Biochemist: The target is an FHA domain-containing protein from Inquilinus sp., with this sequence: MGDRVQSIVIGRDERCDLIISSYFASRRHAVVEKRRDRFILTDESSNGTFVVPRQSAEIYLKRESLPLIGRGTISLGAAPGGDDAHTIDYAIGPPD

The starting minibinder is: PPPENEALLLRLLEEEEGVARVEVMTPDGEILIFTVHYRPEDEDDERAFRAYIRRAARRMRRRQ

Modelled complex:
Amino acid sequence: MGDRVQSIVIGRDERCDLIISSYFASRRHAVVEKRRDRFILTDESSNGTFVVPRQSAEIYLKRESLPLIGRGTISLGAAPGGDDAHTIDYAIGPPD
Amino acid sequence: PPPENEALLLRLLEEEEGVARVEVMTPDGEILIFTVHYRPEDEDDERAFRAYIRRAARRMRRRQ
């Protein structure tokens, strides 16, 4: 009980399901939900969301949606790799 | 037709000290896993991790 949700909220707000205390992150930054057969990440932030699927080019989302497939990283409001960026690893199914 | 979501089963776990793991499962068994490594020397990360753990403990307490 209490484990069922309609979506997963990512952001700086302490009420988010995944809390990232980044200077560049919005309080409610991004949302993940299941639509049809896919987990869909939707950016709702001011600074956008960077997604780097494994072995793929970086994708920038600004108020856009992206299906999460396989595995990769998500960075809120700032590109990964340049800072002590607060990145989120994601994986469909068990990690390697 | 409007999107119809099955409710997602959310588990908020601590993989180890400073490592949050969020498991999202559908009723048919698909799993999405998020992992974050919070840096213990970063006060903002420490605050975020403590807030995450507090939220996870609150969910566990409600089951009782």

Structural biologist: All the structures and binding changes here are computed predictions, not laboratory measurements.

Biochemist: Does replacing the binder's Thr35 with His, Tyr38 with Met and Arg59 with Thr strengthen its hold on the target?

Structural biologist: No, predicted binding gets weaker, so the starting design remains our reference. His35 keeps the strand's backbone hydrogen bond to target Asp89. But loop residue 38 loses its hydrogen bond to the backbone of target Ile19, and helix residue 59 loses its salt bridge to target Asp17. Either loss could matter.

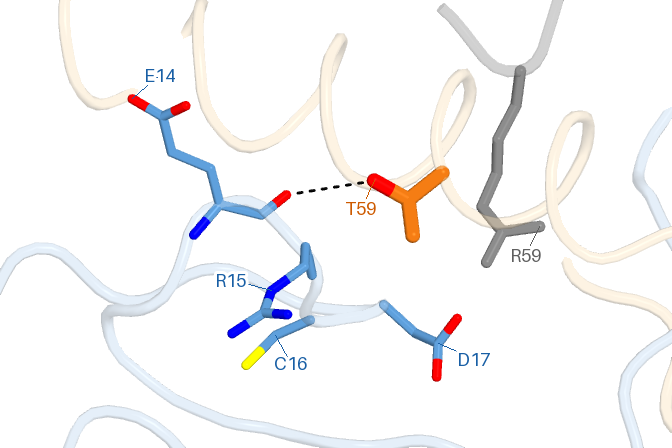
Arg59 to Thr near target Arg15, Cys16 and Asp17, with the old binder laid onto the new pose; old side chains are gray, new ones orange and target residues blue. Here and below, any dashes link polar atoms that lie close in one sampled model; the text goes by what most predictions agree on, which may be fewer bonds.

Biochemist: Judge the variant with Glu30 to Asp, Asp44 to Trp and Arg59 to Asp: does binding drop?

Structural biologist: Yes, it is predicted to drop. Strand residue Asp30 still pairs with target Lys34, and Trp44 in the helix gains packing against target Arg12 and Ser21. However, the bridge to target Asp17 disappears again, and an acid at 59 could repel that former partner.

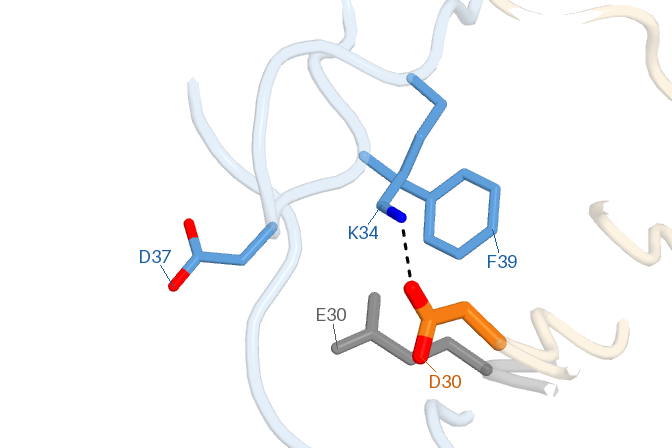
Glu30 to Asp beside target Lys34, Asp37 and Phe39.

Biochemist: What happens to binding with Thr26 to Leu, Leu32 to Trp and Phe34 to Met?

Structural biologist: It likely falls sharply, and no reliable complex emerges. In the reference, these strand residues cover a largely hydrophobic surface. Thr26 meets target Lys34 and Phe39, Leu32 meets target Phe39 and Ile92, and Phe34 nestles among target Leu18, Val32, Leu68, Ile88 and Tyr90. The replacements are hydrophobic too, so shape may be the problem.

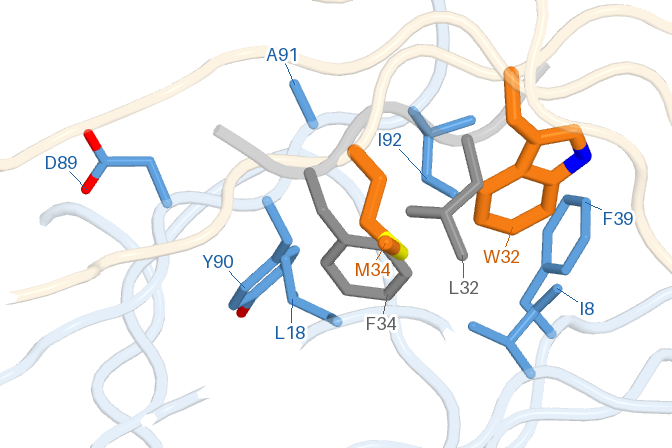
Phe34 to Met and Leu32 to Trp, overlaid on the earlier pose near target Leu18, Phe39, Tyr90 and Ile92.

Biochemist: Do Asn5 to Ile, Glu30 to Ala and Val36 to Tyr strengthen the hold?

Structural biologist: No, predicted binding is far weaker, with no dependable placement. Loop residue Asn5 only grazes the target in the reference. Alanine cannot make Glu30's salt bridge to target Lys34, and tyrosine may be too large for Val36's seat against target Leu18, Ile20 and Ile88.

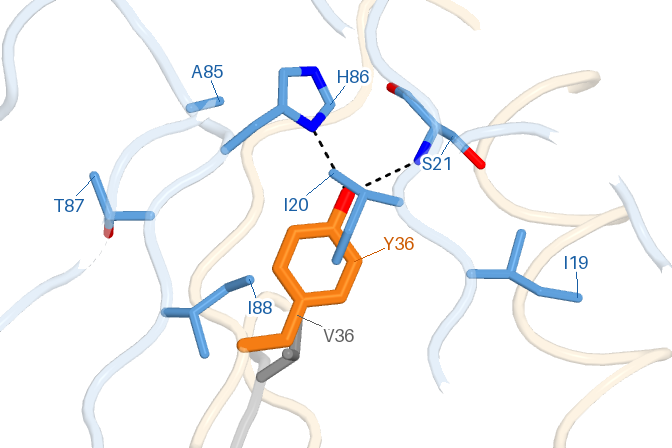
Val36 to Tyr near target Ile20 and Ile88.

Biochemist: Judge Leu12 to Lys, Thr26 to Asp and Asp45 to Leu: does binding drop?

Structural biologist: Yes, modelled binding drops. On the strands, Lys12 gains a hydrogen bond to target Asp17's backbone, while Asp26 bridges to target Lys34 but leaves target Phe39. The binder's Glu30 loses its own bridge to that lysine, so the pairing is merely swapped. Helix residue 45 trades a hydrogen bond with target His86 for packing against target Ile19, Ile20 and Ser21.

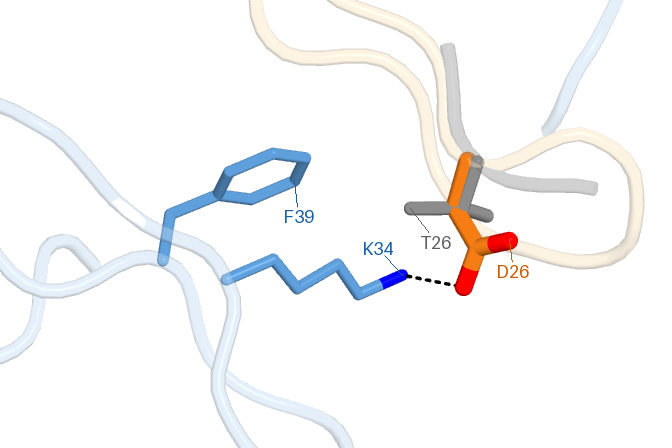
Thr26 to Asp beside target Lys34 and Phe39.

Biochemist: What happens with Ala7 to Gln, Leu32 to Glu and Val36 to Leu?

Structural biologist: Binding likely plunges, and the binder's position becomes uncertain. Loop residue Ala7 has little contact to lose. Glu32 would put a charge against target Phe39 and Ile92, where shedding its water would be costly, and Leu36 may overfill the valine's space.

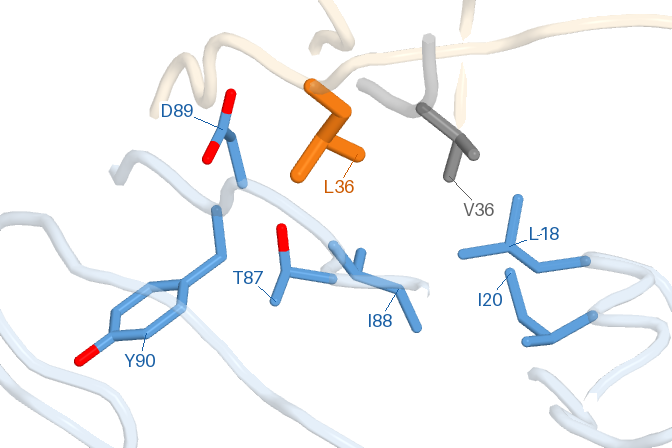
Val36 to Leu, overlaid on the earlier pose near target Leu18, Ile20 and Ile88.

Biochemist: Do Asn5 to Val, Leu10 to Pro and Glu14 to Val strengthen the hold?

Structural biologist: Yes, predicted binding strengthens, and this variant becomes the reference. Val5 packs against target Gln6, Glu33 and Arg35, which the asparagine only brushed. Pro10, on the first strand, stays against target Val5 and Ile8, though it loses contact with target Asp17 and a backbone hydrogen bond to target Asp3. Position 14 makes no lasting contact either way. The loop's new packing may help, but no replacement is isolated.

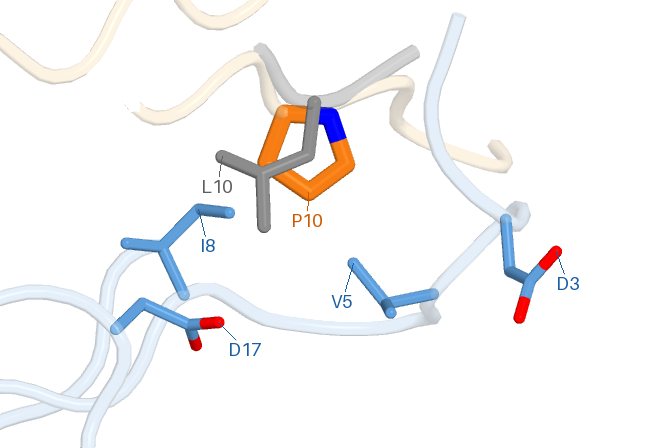
Leu10 to Pro near target Asp3, Val5, Ile8 and Asp17.

Biochemist: Judge Glu30 to Phe, Leu32 to Tyr and Phe34 to Ile: does binding drop?

Structural biologist: Yes, the predicted drop is steep, leaving no trustworthy complex. All three lie along the third strand. Phe30 cannot pair with target Lys34, Tyr32 adds bulk against target Phe39 and Ile92, and Ile34 probably cannot fill the space the ring occupies.

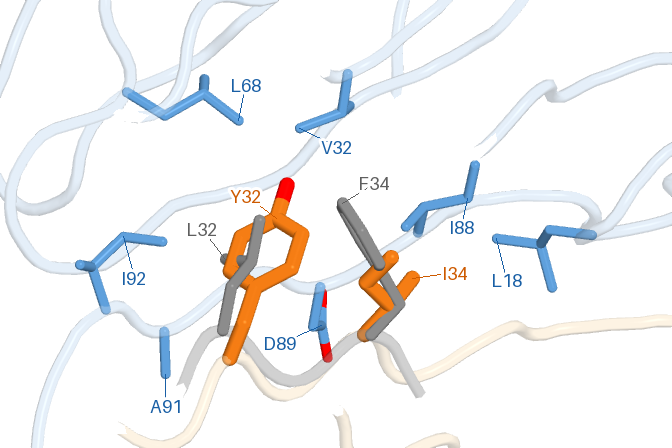
Phe34 to Ile and Leu32 to Tyr near target Leu18, Val32, Leu68, Ile88 and Ile92.

Biochemist: What happens with Val5 to Gln, Leu8 to Arg and Arg59 to Ser?

Structural biologist: Binding likely falls a long way, with no settled arrangement. Val5's loop packing is at risk, and arginine brings a charge where Leu8 rests against target Ser7 and Ile8. Serine also cannot supply the helix's salt bridge to target Asp17.

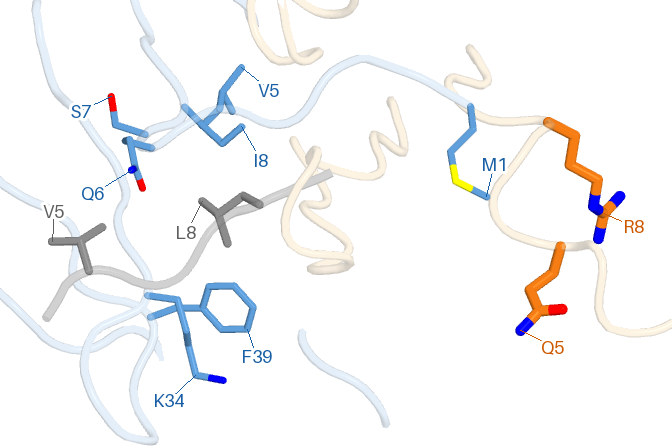
Leu8 to Arg and Val5 to Gln, overlaid on the earlier pose near target Gln6, Ser7 and Ile8.

Biochemist: Do Pro10 to Glu, Ile31 to Leu and Arg59 to Leu strengthen the hold?

Structural biologist: No, computed binding is much weaker. Leu31, on the third strand, gains a backbone hydrogen bond to target Gly93 and packs against target Pro95. But Glu10 gives up the proline's packing and sits near the like-charged target Asp17, just as Leu59 abandons the bridge to it. The binder's early loop also loses contacts with target Glu33, Lys34 and Arg35.

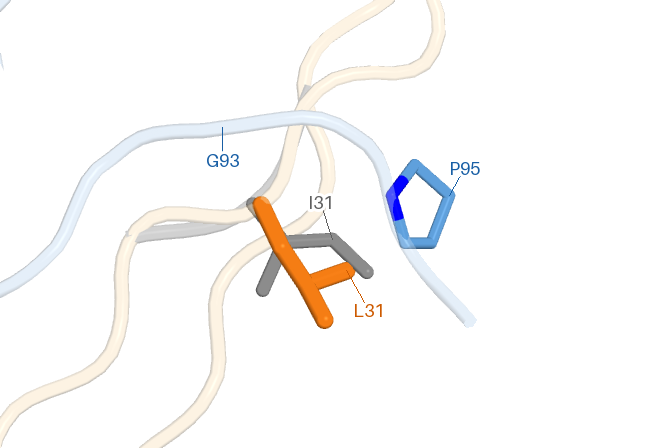
Ile31 to Leu beside target Gly93 and Pro95.

Biochemist: Judge Ala7 to Tyr, Leu8 to Glu and Leu32 to Arg: does binding drop?

Structural biologist: Yes, it is expected to drop heavily, and no convincing complex forms. Tyrosine adds bulk where Ala7 now touches target Arg4. Both leucines become charged, and their hydrophobic partners, target Ile8, Phe39 and Ile92, probably suit that poorly.

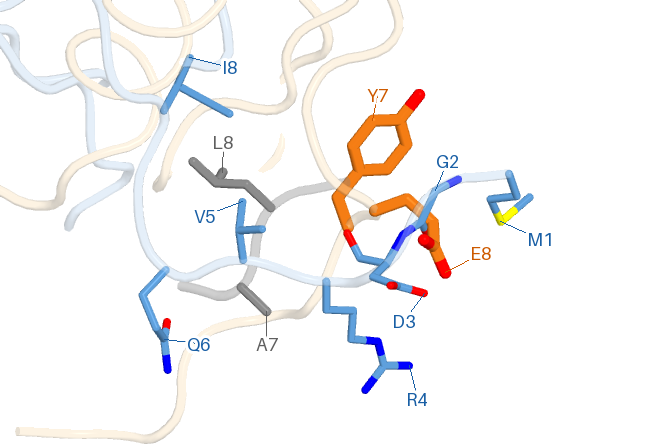
Leu8 to Glu and Ala7 to Tyr, overlaid on the earlier pose near target Arg4, Val5 and Ile8.

Biochemist: What happens with Glu6 to Leu, Ala7 to Lys and Thr26 to Val?

Structural biologist: Binding likely declines severely, without a credible placement. In the reference, loop residue Glu6 lies against target Lys34 and forms a backbone hydrogen bond with it, and Thr26 touches the same lysine. The replacements remove polar groups there and put a positive charge near target Arg4, either of which might hurt.

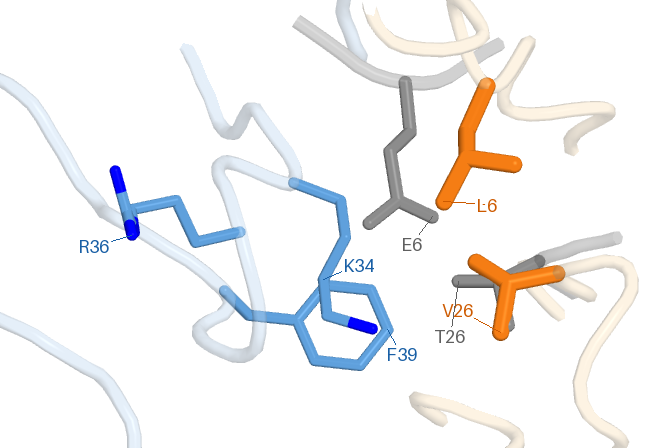
Glu6 to Leu and Thr26 to Val, overlaid on the earlier pose near target Lys34, Arg36 and Phe39.

Biochemist: Do Leu9 to Trp, Leu32 to Phe and Ala51 to Val strengthen the hold?

Structural biologist: No, predicted binding is far weaker and the docking is unreliable. Each side chain grows at an existing contact: strand residue 9 at target Arg4, helix residue 51 at target Glu14, and residue 32 at target Phe39 and Ile92. Crowding is plausible, although I cannot say where.

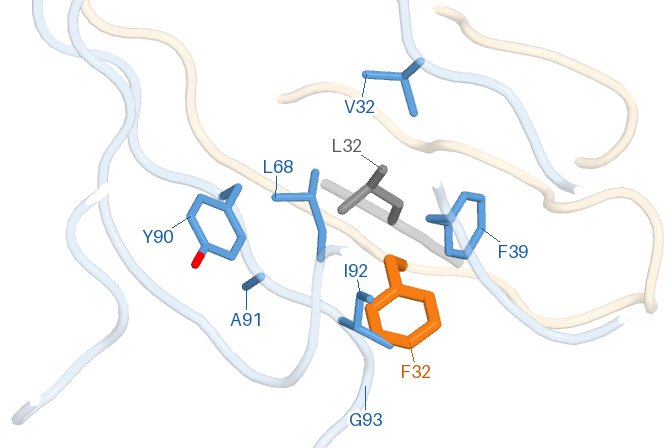
Leu32 to Phe, overlaid on the earlier pose near target Val32, Phe39 and Ile92.

Biochemist: Judge Glu6 to Tyr, Thr26 to Ile and Thr35 to Ile: does binding drop?

Structural biologist: Yes, it drops greatly in the prediction, with no well-defined complex. Positions 6 and 26 again become more hydrophobic, and both grow, beside target Lys34. Thr35 bonds to target Asp89 through its backbone, which isoleucine could also do, so that contact offers no explanation.

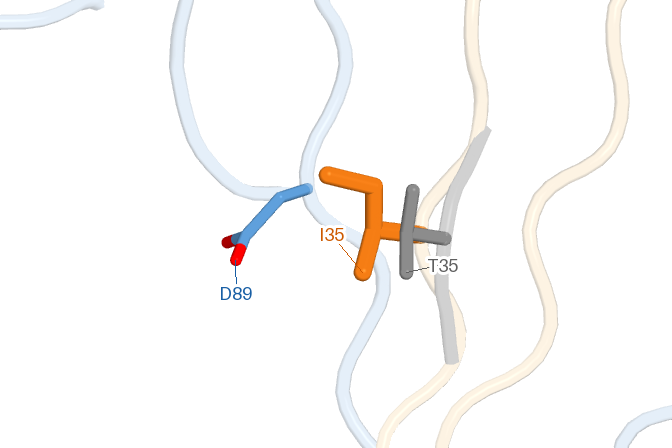
Thr35 to Ile beside target Asp89.

Biochemist: What happens with Ala7 to Lys, Arg47 to Ile and Arg63 to His?

Structural biologist: Binding likely goes down a great deal. Lys7 still packs against target Arg4, despite their like charges, and helix position 47 has no stable contact before or after. Near the binder's tail, His63 loses the arginine's hold on target Met1 and Gly2. Elsewhere, binder Tyr38 and Arg39 lose their bonds to target Ile19 and Asp84. These changes only partly explain so large a fall.

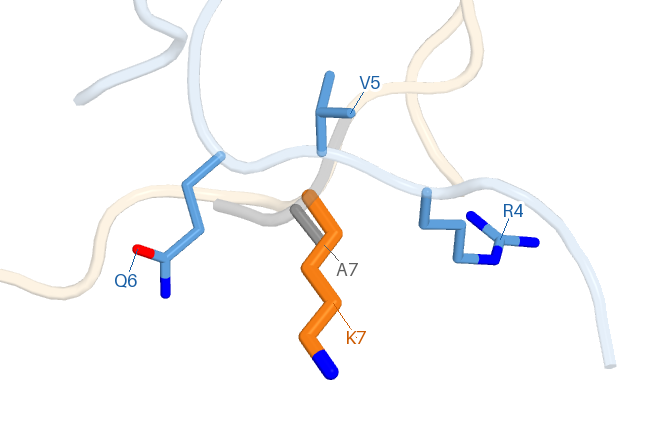
Ala7 to Lys beside target Arg4, Val5 and Gln6.

Biochemist: Do Val5 to Ile, Leu12 to Glu and Arg39 to Ala strengthen the hold?

Structural biologist: No, modelled binding is much weaker, and the binder finds no clear position. Isoleucine may fit the valine's site less well, Glu12 would bring an acid near target Asp17, and Ala39 cannot make its loop's salt bridge to target Asp84.

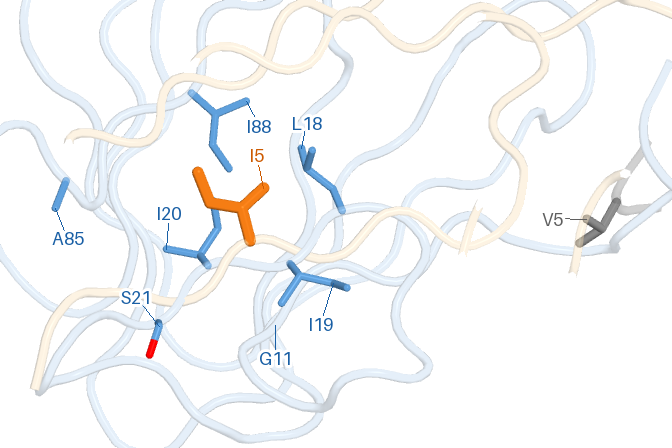
Val5 to Ile, overlaid on the earlier pose, with target Leu18, Ile19, Ile20 and Ile88 drawn.

Biochemist: Judge Val22 to Leu, Val24 to Ala and Thr26 to Ala: does binding drop?

Structural biologist: No, predicted binding climbs, making this the new reference. All three sit on the second strand. Leu22 keeps target Leu18 and extends to target Ile8 and Asp17. Ala24 still touches target Ile8, and Ala26 keeps target Lys34 but releases target Phe39. Binder Leu8 shifts from target Ser7 and Ile8 onto that ring, Asp28 gains a bridge to target Lys34, and Leu32 reaches target Val32. The smaller side chains may let their neighbors settle closer. The gain comes despite losing Arg39's bridge to target Asp84.

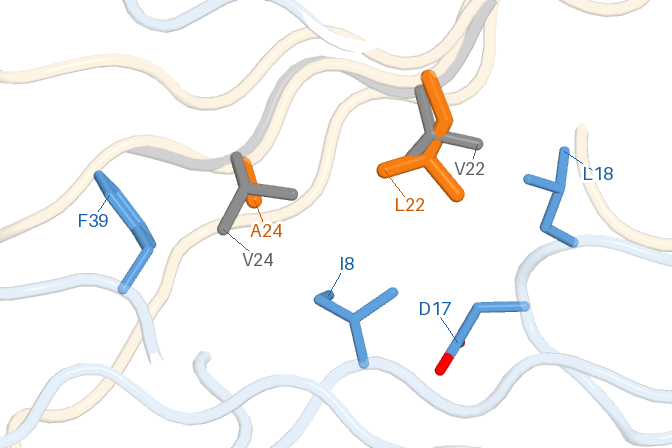
Val22 to Leu and Val24 to Ala near target Ile8, Asp17, Leu18 and Phe39.

Biochemist: What happens with Leu32 to Glu, Phe34 to Met and Arg54 to Leu?

Structural biologist: Binding likely drops drastically, and no dependable complex remains. Glu32 would face hydrophobic target Val32, Phe39 and Ile92. Methionine lacks the broad ring of Phe34, which now also reaches target Ile10, and Leu54 cannot keep the helix's salt bridge to target Glu14.

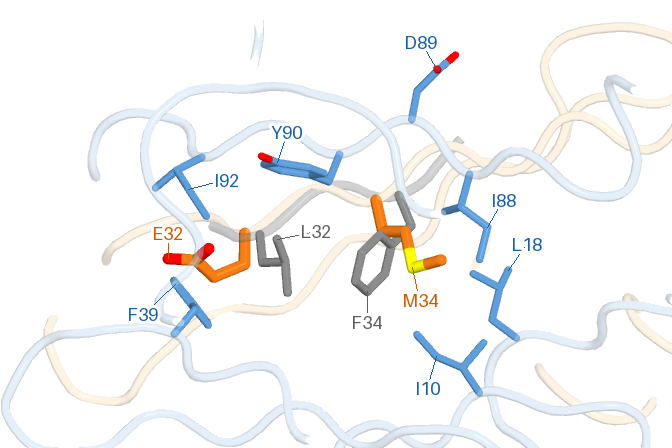
Phe34 to Met and Leu32 to Glu, overlaid on the earlier pose near target Ile10, Leu18, Phe39 and Ile92.

Biochemist: Which design is best overall?

Structural biologist: The one carrying Asn5 to Val, Leu10 to Pro, Glu14 to Val, Val22 to Leu, Val24 to Ala and Thr26 to Ala. It is predicted to bind far better than the start, with a confidently modelled interface. Its sequence is: PPPEVEALLPRLLVEEEGVARLEAMAPDGEILIFTVHYRPEDEDDERAFRAYIRRAARRMRRRQ

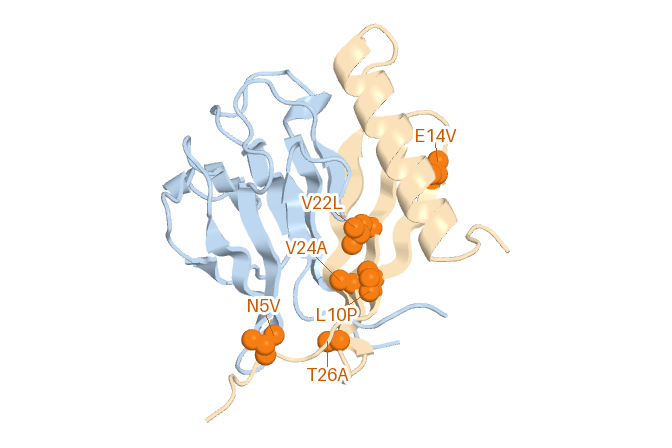
The whole final complex, with the target pale blue, the binder pale orange and side chains that differ from the start as orange spheres.

Biochemist: What does this target want from a binder?

Structural biologist: The predictions favor a strand whose residues 31, 33 and 35 pair through their backbones with target Gly93, Ala91 and Asp89, while Leu32, Phe34 and Val36 cover the adjacent hydrophobic surface. Every variant altering those three side chains fares far worse, though always with other replacements present.

On the neighboring strand, they favor leucine at 22 combined with alanines at 24 and 26. Nearer the binder's beginning, Val5, Leu8 and Pro10 provide nonpolar packing, and Glu6 bonds to the backbone of target Lys34. Around the edges, they favor complementary charges: Asp28 and Glu30 for target Lys34, and Arg54 and Arg55 for target Glu14 and Asp17. Arg59 also seems worth keeping, although in the final design it bonds to target Asp3's backbone instead of bridging to Asp17.

They argue against charges at binder positions 8 and 32, extra bulk at 26, 32 and 36, removing the ring at 34, and acids close to target Asp17.